User: The target is bacterial 6-carboxy-5,6,7,8-tetrahydropterin synthase.

Target sequence: MEEIELSKTFGFEAAHFLPNVPEGHKCKRMHGHSFRFAVYLKGEIDPHTGWIMDFGELKSIVKPILDEHLDHYVLNDVPGLENPTSENIAVWLWNQLKPKLPLLDKITLYETCTSSCVYRGPKK

Starting minibinder: GSGLSEAEVERLSRELVRIYMPEYSEKYDATERVQRQLVPKYREIAWDYAEGELTFEEFKDFLVGAIIQVKRENQ

Backbone model:
């Protein structure tokens, strides 16, 4: 049995501020980014289809979450993202996606092209 | 000193809207109401940039944040 890791990259534009950083920190002010993230699925190849999952189906699960909650929003207004650090956004995405994507293994989130956060789900 | 003129601030701000929010510059005519809310935010951010308080990347991030915030508040 072959085990494969499959990934797809998504993006959204959003504004946020980090309310709990020290006074004078620039991130305490409202600012915006082009966020990018990758969804990683890990599983066995279906011997009939040859896939782990259809990329189109993966998109159809993820895209509505972006369109309805994240893309062109102020993230601080999203329930559960009142403190929208990269870490908390990654955890929030996992919690939205894992029930719909049982094979979800990892999320990587890029707030900038050089800064990233990796979340692999809750321990145990 | 060496600060940006009001005209340069306006030009840079319009260019960033075209890059990050093309639907407002191409698809929808920006209303004077939205622009009046954005001007004081642009001026504050541009002043900080001119004083050397922000890098250019930070300047862009703050402008994008202001644009998104104002558009959400007017929907």
């Amino acid at each position: 049995m072959e085990e494969i890791e499959l990934s797809k990259t998504f993006g959204f534009e959003a504004a946020h501020f980090l309310p709990n950083v020290p006074e004078g920190h620039k991130c305490k002010r409202m600012h915006g980014h082009s966020f990018r993230f990758a969804v990683y699925l890990k599983g066995e190849i279906d011997p009939h289809t040859g896939w782990i999952m259809d990329f189109g189906e993966l998109k159809s699960i993820v895209k509505p979450i972006l369109d309805e909650h994240l893309d062109h929003y102020v993230l601080n207004d999203v329930p559960g993202l009142e403190n929208p650090t990269s870490e908390n956004i990654a955890v929030w995405l996992w919690n939205q996606l894992k029930p719909k994507l049982p094979l979800l293994d990892k999320i990587t989130l890029y707030e900038t092209c050089t800064s990233s956060c990796v979340y692999r789900g809750p321990k145990k | 000193g060496s600060g940006l003129s009001e005209a340069e601030v306006e030009r840079l701000s319009r260019e960033l809207v075209r890059i990050y929010m093309p639907e407002y510059s191409e698809k929808y005519d920006a209303t004077e109401r939205v622009q009046r809310q954005l001007v004081p935010k642009y001026r504050e951010i541009a002043w900080d940039y001119a004083e050397g308080e922000l890098t250019f990347e930070e300047f862009k991030d703050f402008l994008v944040g202001a644009i998104i915030q104002v558009k959400r508040e007017n929907q």

Advisor: Every structure and outcome here is computed by a model, not measured in an assay.

User: What do the binder swaps E58S and F62Q do?

Advisor: Predicted affinity falls sharply. In the binder's third helix, E58 forms a salt bridge with target K26, while F62 rests against target K26, R29, M30 and H31. The variant has no reliable pose, but losing both a charge and an aromatic ring probably undermines that patch. The starting sequence remains the working design.

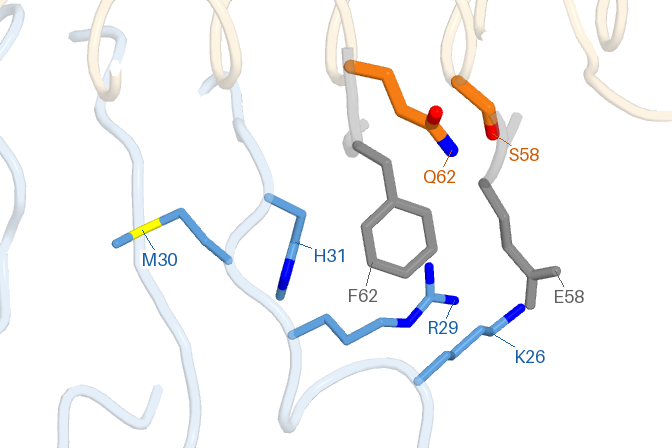
Binder swaps F62Q and E58S, old side chains gray and new ones orange, with target K26, R29, M30 and H31 in blue. Throughout, dashed lines are the polar contacts of just the one model drawn; the text counts only contacts that most of the models share.

User: How about E58Q, G65I and R72G?

Advisor: That comes out far behind in the prediction, with no dependable placement. The swaps remove the charge facing target K26 and the side chain touching target Y73. Binder G65, in helix 3, grazes target A15, M30, H31 and G32, so isoleucine may lack room.

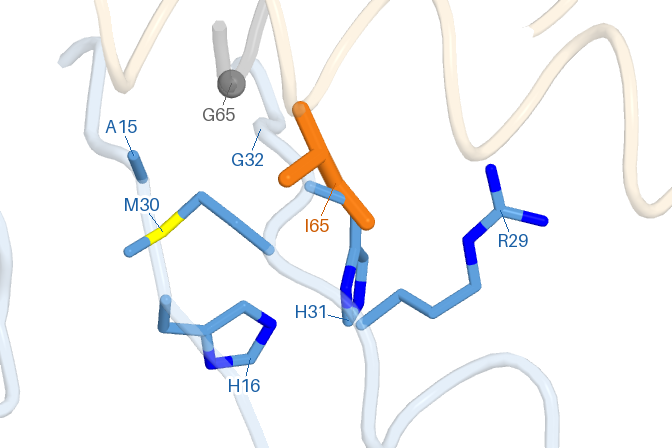
G65I overlaid on the earlier pose, with target A15, H16, R29, M30, H31 and G32.

User: And E15A with Y42F?

Advisor: Predicted binding is about the same. These positions, in helices 1 and 2, make no lasting target contact before or after. Neither swap is kept.

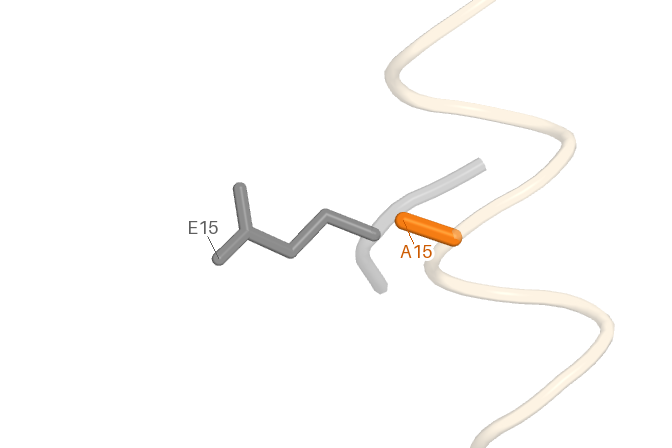
E15A, with the old binder overlaid on the new pose and no target residue nearby.

User: What if E15A accompanies D61N?

Advisor: Predicted affinity holds level, so the working design stays. In helix 3, N61 loses the aspartate's packing against target H33 but retains the hydrogen bond to target G32. That bond joins two backbones, which may explain the tolerance.

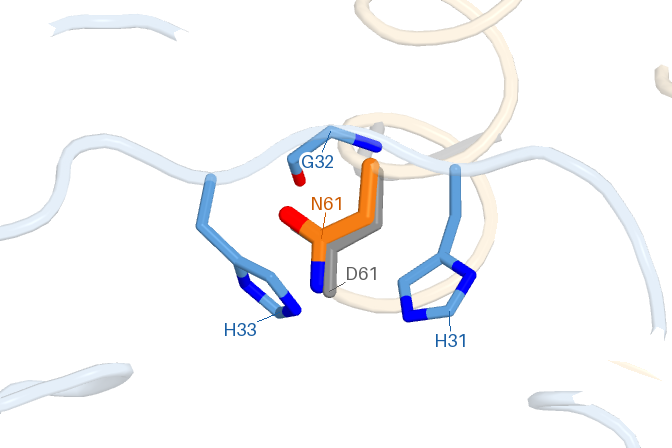
D61N beside target H31, G32 and H33.

User: What happens with E58D and I68D?

Advisor: The pair is predicted to impair binding severely, leaving the pose uncertain. Binder I68, in helix 3, lies against target A14 and A15, a nonpolar spot where burying a charge is probably costly. The shorter D58 may also struggle to reach target K26.

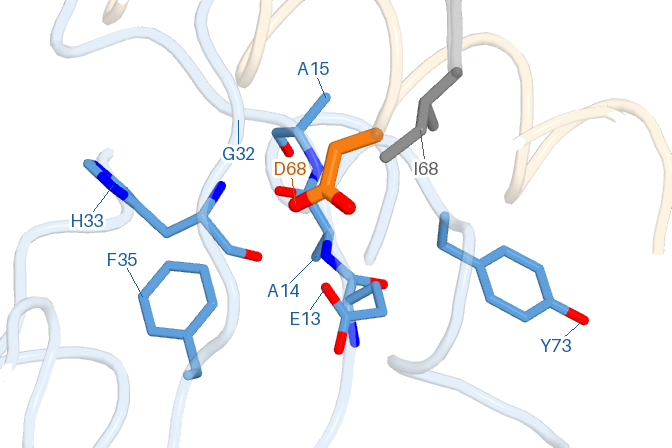
I68D overlaid on the earlier pose, with target E13, A14, A15, G32, H33, F35 and Y73.

User: How does a round of Y20T, I45E and Q69M go?

Advisor: This variant is predicted to bind more weakly. Originally, Y20 in helix 1 brushes target E13 and H72, I45 in helix 2 grazes target R29, and Q69 in helix 3 meets target M30. Without a trustworthy new pose, the cause is unclear.

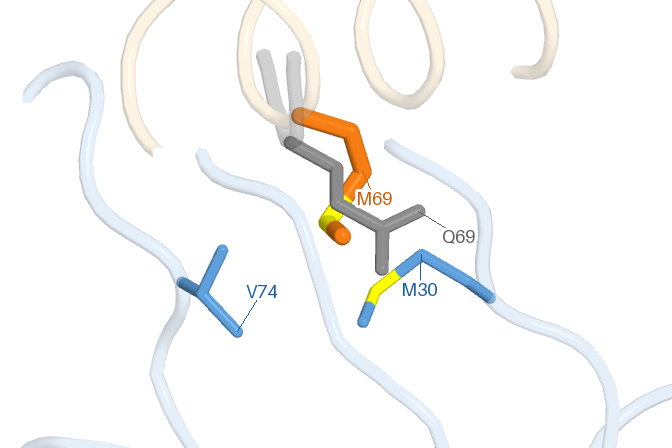
Q69M with target M30 and V74.

User: What about D48Y and G65Q?

Advisor: Predicted affinity drops steeply, and no clear pose emerges. Tyrosine cannot replace the salt bridge from D48, in helix 2, to target R29. Glutamine may also crowd the close approach that glycine allows. The working design is still the original.

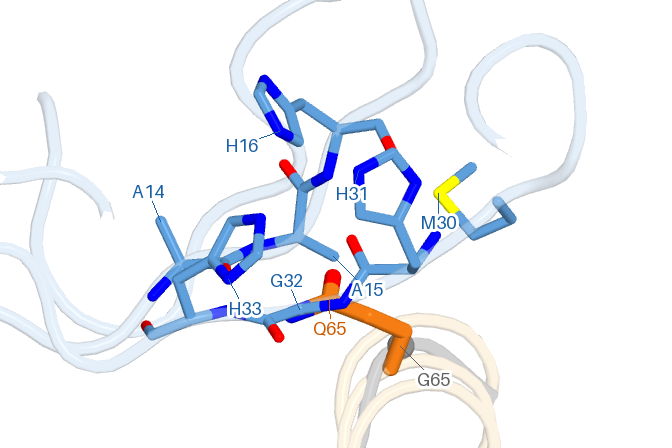
G65Q overlaid on the earlier pose, with target A14, A15, H16, M30, H31, G32 and H33.

User: And P22A, W47R and D61N together?

Advisor: That design is predicted to bind more tightly and becomes the working design. Positions 22 and 47, in helices 1 and 2, have no steady target contact either way, and N61 keeps its backbone bond to target G32. Elsewhere, binder K27 gains a salt bridge to target E13, binder Y28 gains a hydrogen bond and packing there, and binder R72 leaves target Y73. The benefit may be indirect, through how helix 1 sits, but this round isolates no swap.

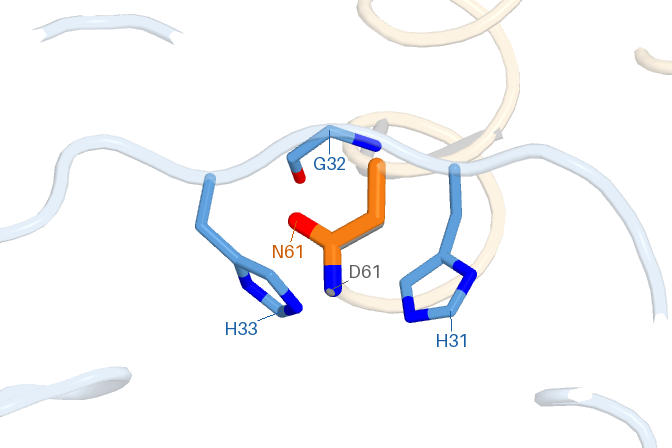
D61N with target H31, G32 and H33.

User: What do I68Y, Q69W and R72N do?

Advisor: They come out far behind in the prediction. In the working design, I68 contacts target A14, A15 and Y73, Q69 meets target M30, and R72 touches target V74 and pairs with target D77. The variant cannot be placed reliably; added bulk and the lost charge are both plausible causes.

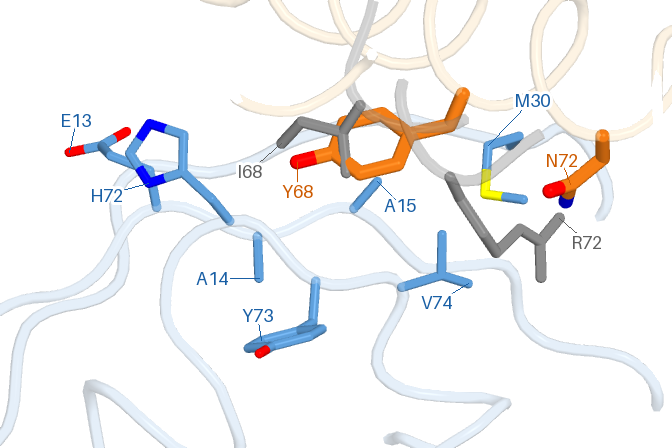
I68Y and R72N with target E13, A14, A15, M30, H72, Y73 and V74.

User: How about F62Y with I68A?

Advisor: Binding is predicted to be much weaker. Binder Y62 gains a hydrogen bond to the backbone of target K26 but loses target M30, while binder A68 only skims target A15 and V74. Binder N61 adds packing against target G32, but binder K27 and Y28 release target E13. Those losses apparently outweigh the gains.

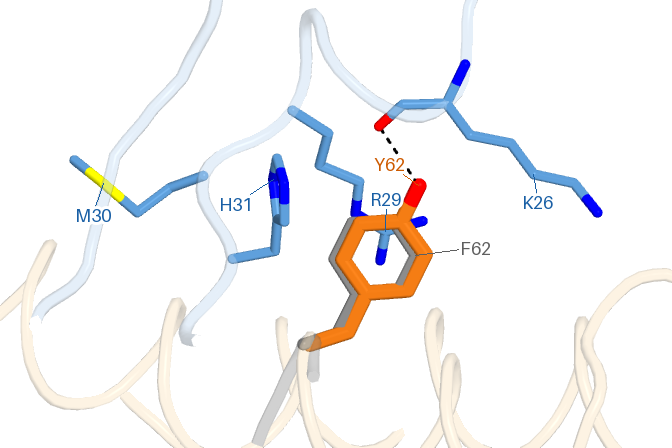
F62Y with target K26, R29, M30 and H31.

User: And Y28W, V64A and I68W?

Advisor: Predicted affinity falls a long way, with no convincing pose. Tryptophan lacks the hydroxyl that Y28 probably offers target E13, alanine gives target G32 less surface than V64 does in helix 3, and W68 may be too large beside the target's alanines.

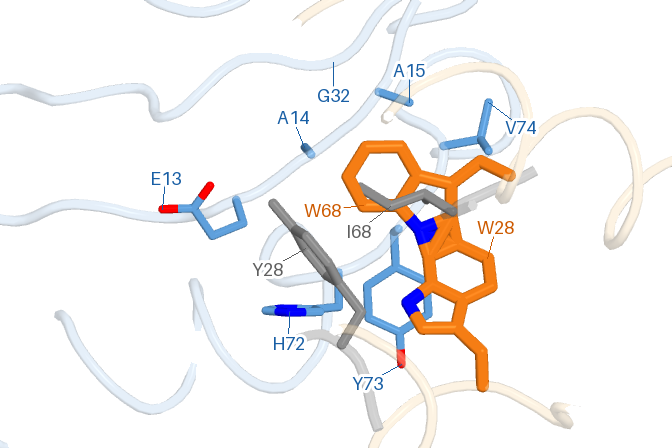
I68W and Y28W with target E13, A14, A15, G32, H72, Y73 and V74.

User: What about I45W with F62Y?

Advisor: These are predicted to impair binding greatly, and the new contacts are uncertain. Binder I45 and F62 both neighbor target R29, so enlarging them may crowd it. F62Y appears in two large setbacks, though never alone.

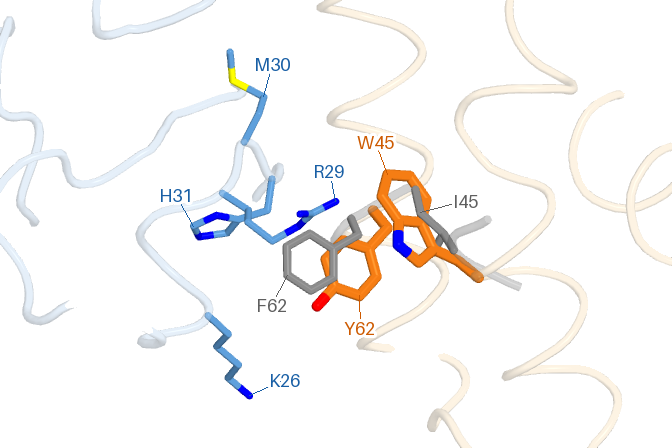
F62Y and I45W with target K26, R29, M30 and H31.

User: What does E32P do by itself?

Advisor: Predicted affinity rises, and the swap joins the working design. Neither residue makes steady target contact. Binder R72 moves from target V74 and D77 back to Y73, but that hardly explains the gain. Proline may stiffen the beginning of helix 2.

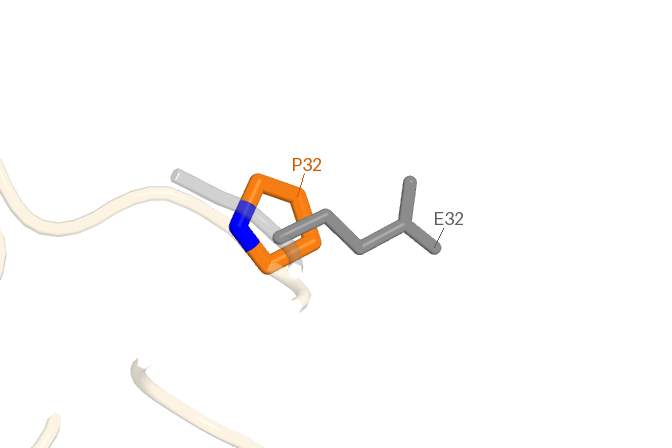
E32P, with no target residue close enough to draw.

User: How do E26R, F62L and I68M fare?

Advisor: The variant is predicted to bind far more weakly. Position 26, in helix 1, stays out of contact. Binder L62 holds target R29 but loses K26, M30 and H31, while binder M68 keeps target A15 and trades A14 and Y73 for H72. Binder R72 returns to target V74 and D77, binder D48 loses its salt bridge, and the binder loop's E53 and L54 release target K26. Hydrophobicity without the matching shape seems insufficient.

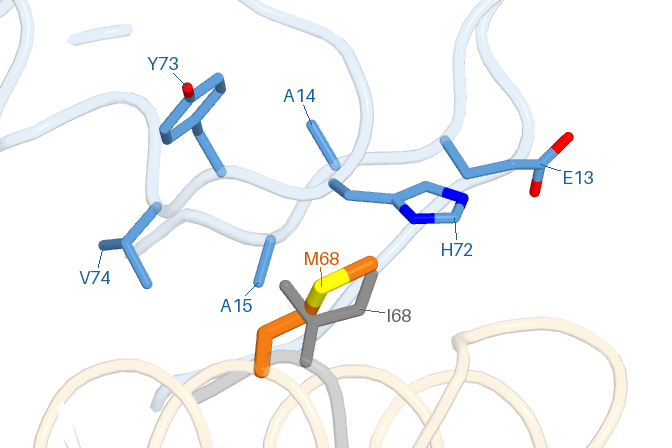
I68M with target E13, A14, A15, H72, Y73 and V74.

User: What if R47W restores the original tryptophan?

Advisor: It comes out behind in the prediction, so R47 stays. This lone reversal suggests that W47R contributes to the earlier gain, although neither side chain steadily touches the target. Binder R72 exchanges target Y73 for a salt bridge with D77, which leaves the mechanism unclear.

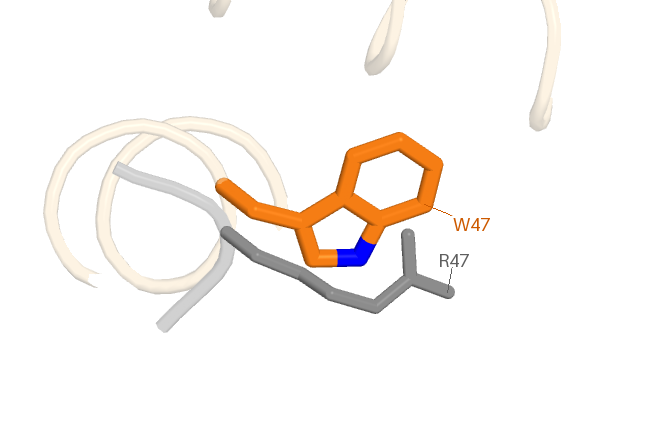
R47W, with no target residue close enough to draw.

User: And a round with S13Q and D48E?

Advisor: The pair is predicted to improve binding and is carried forward. Position 13, in helix 1, has no steady contact before or after, and E48 preserves the salt bridge to target R29. Glutamate's extra reach may suit that pairing, but the two swaps' effects cannot be separated.

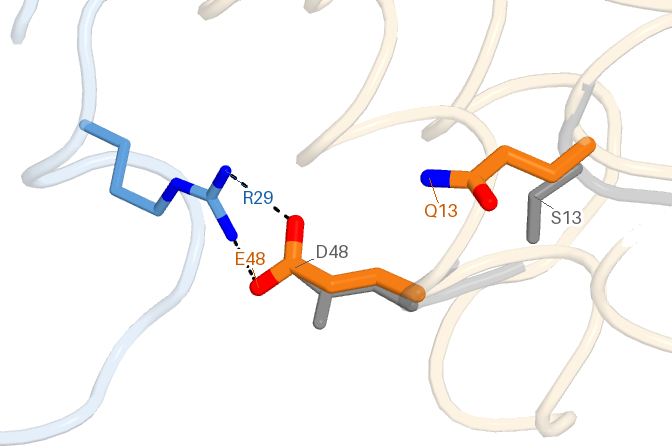
D48E and S13Q with target R29.

User: Which design is best overall?

Advisor: The one carrying S13Q, P22A, E32P, W47R, D48E and D61N. It is predicted to bind far more tightly than the start, with a confidently modelled interface.

Its sequence: GSGLSEAEVERLQRELVRIYMAEYSEKYDATPRVQRQLVPKYREIAREYAEGELTFEEFKNFLVGAIIQVKRENQ

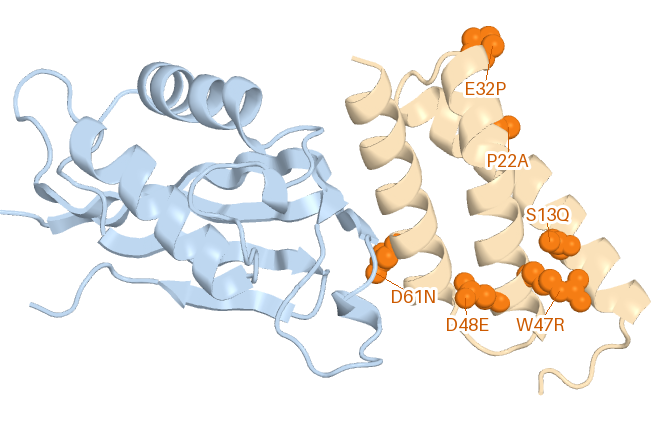
The whole complex, target pale blue and binder pale orange, with side chains that differ from the start as orange spheres.

User: What does this target want from a binder?

Advisor: The predictions favor a closely fitting third helix: phenylalanine at 62 against target K26, R29 and H31, isoleucine at 68 over target A14 and A15, and glycine at 65. Binder V64, Q69 and R72 add packing against target G32, M30 and Y73, respectively. Position 61 bonds through its backbone and accepts aspartate or asparagine.

Around that center, they favor complementary polar groups: acids at binder 48 and 58 for target R29 and K26, and binder K27 and Y28 for target E13. The binder loop at E53 and L54 also holds target K26. Away from the interface, P32 and R47 each help predicted binding.

They disfavor combinations that enlarge G65, replace F62 or I68, or remove those acids, though such swaps always come in groups, so their individual costs remain inferred.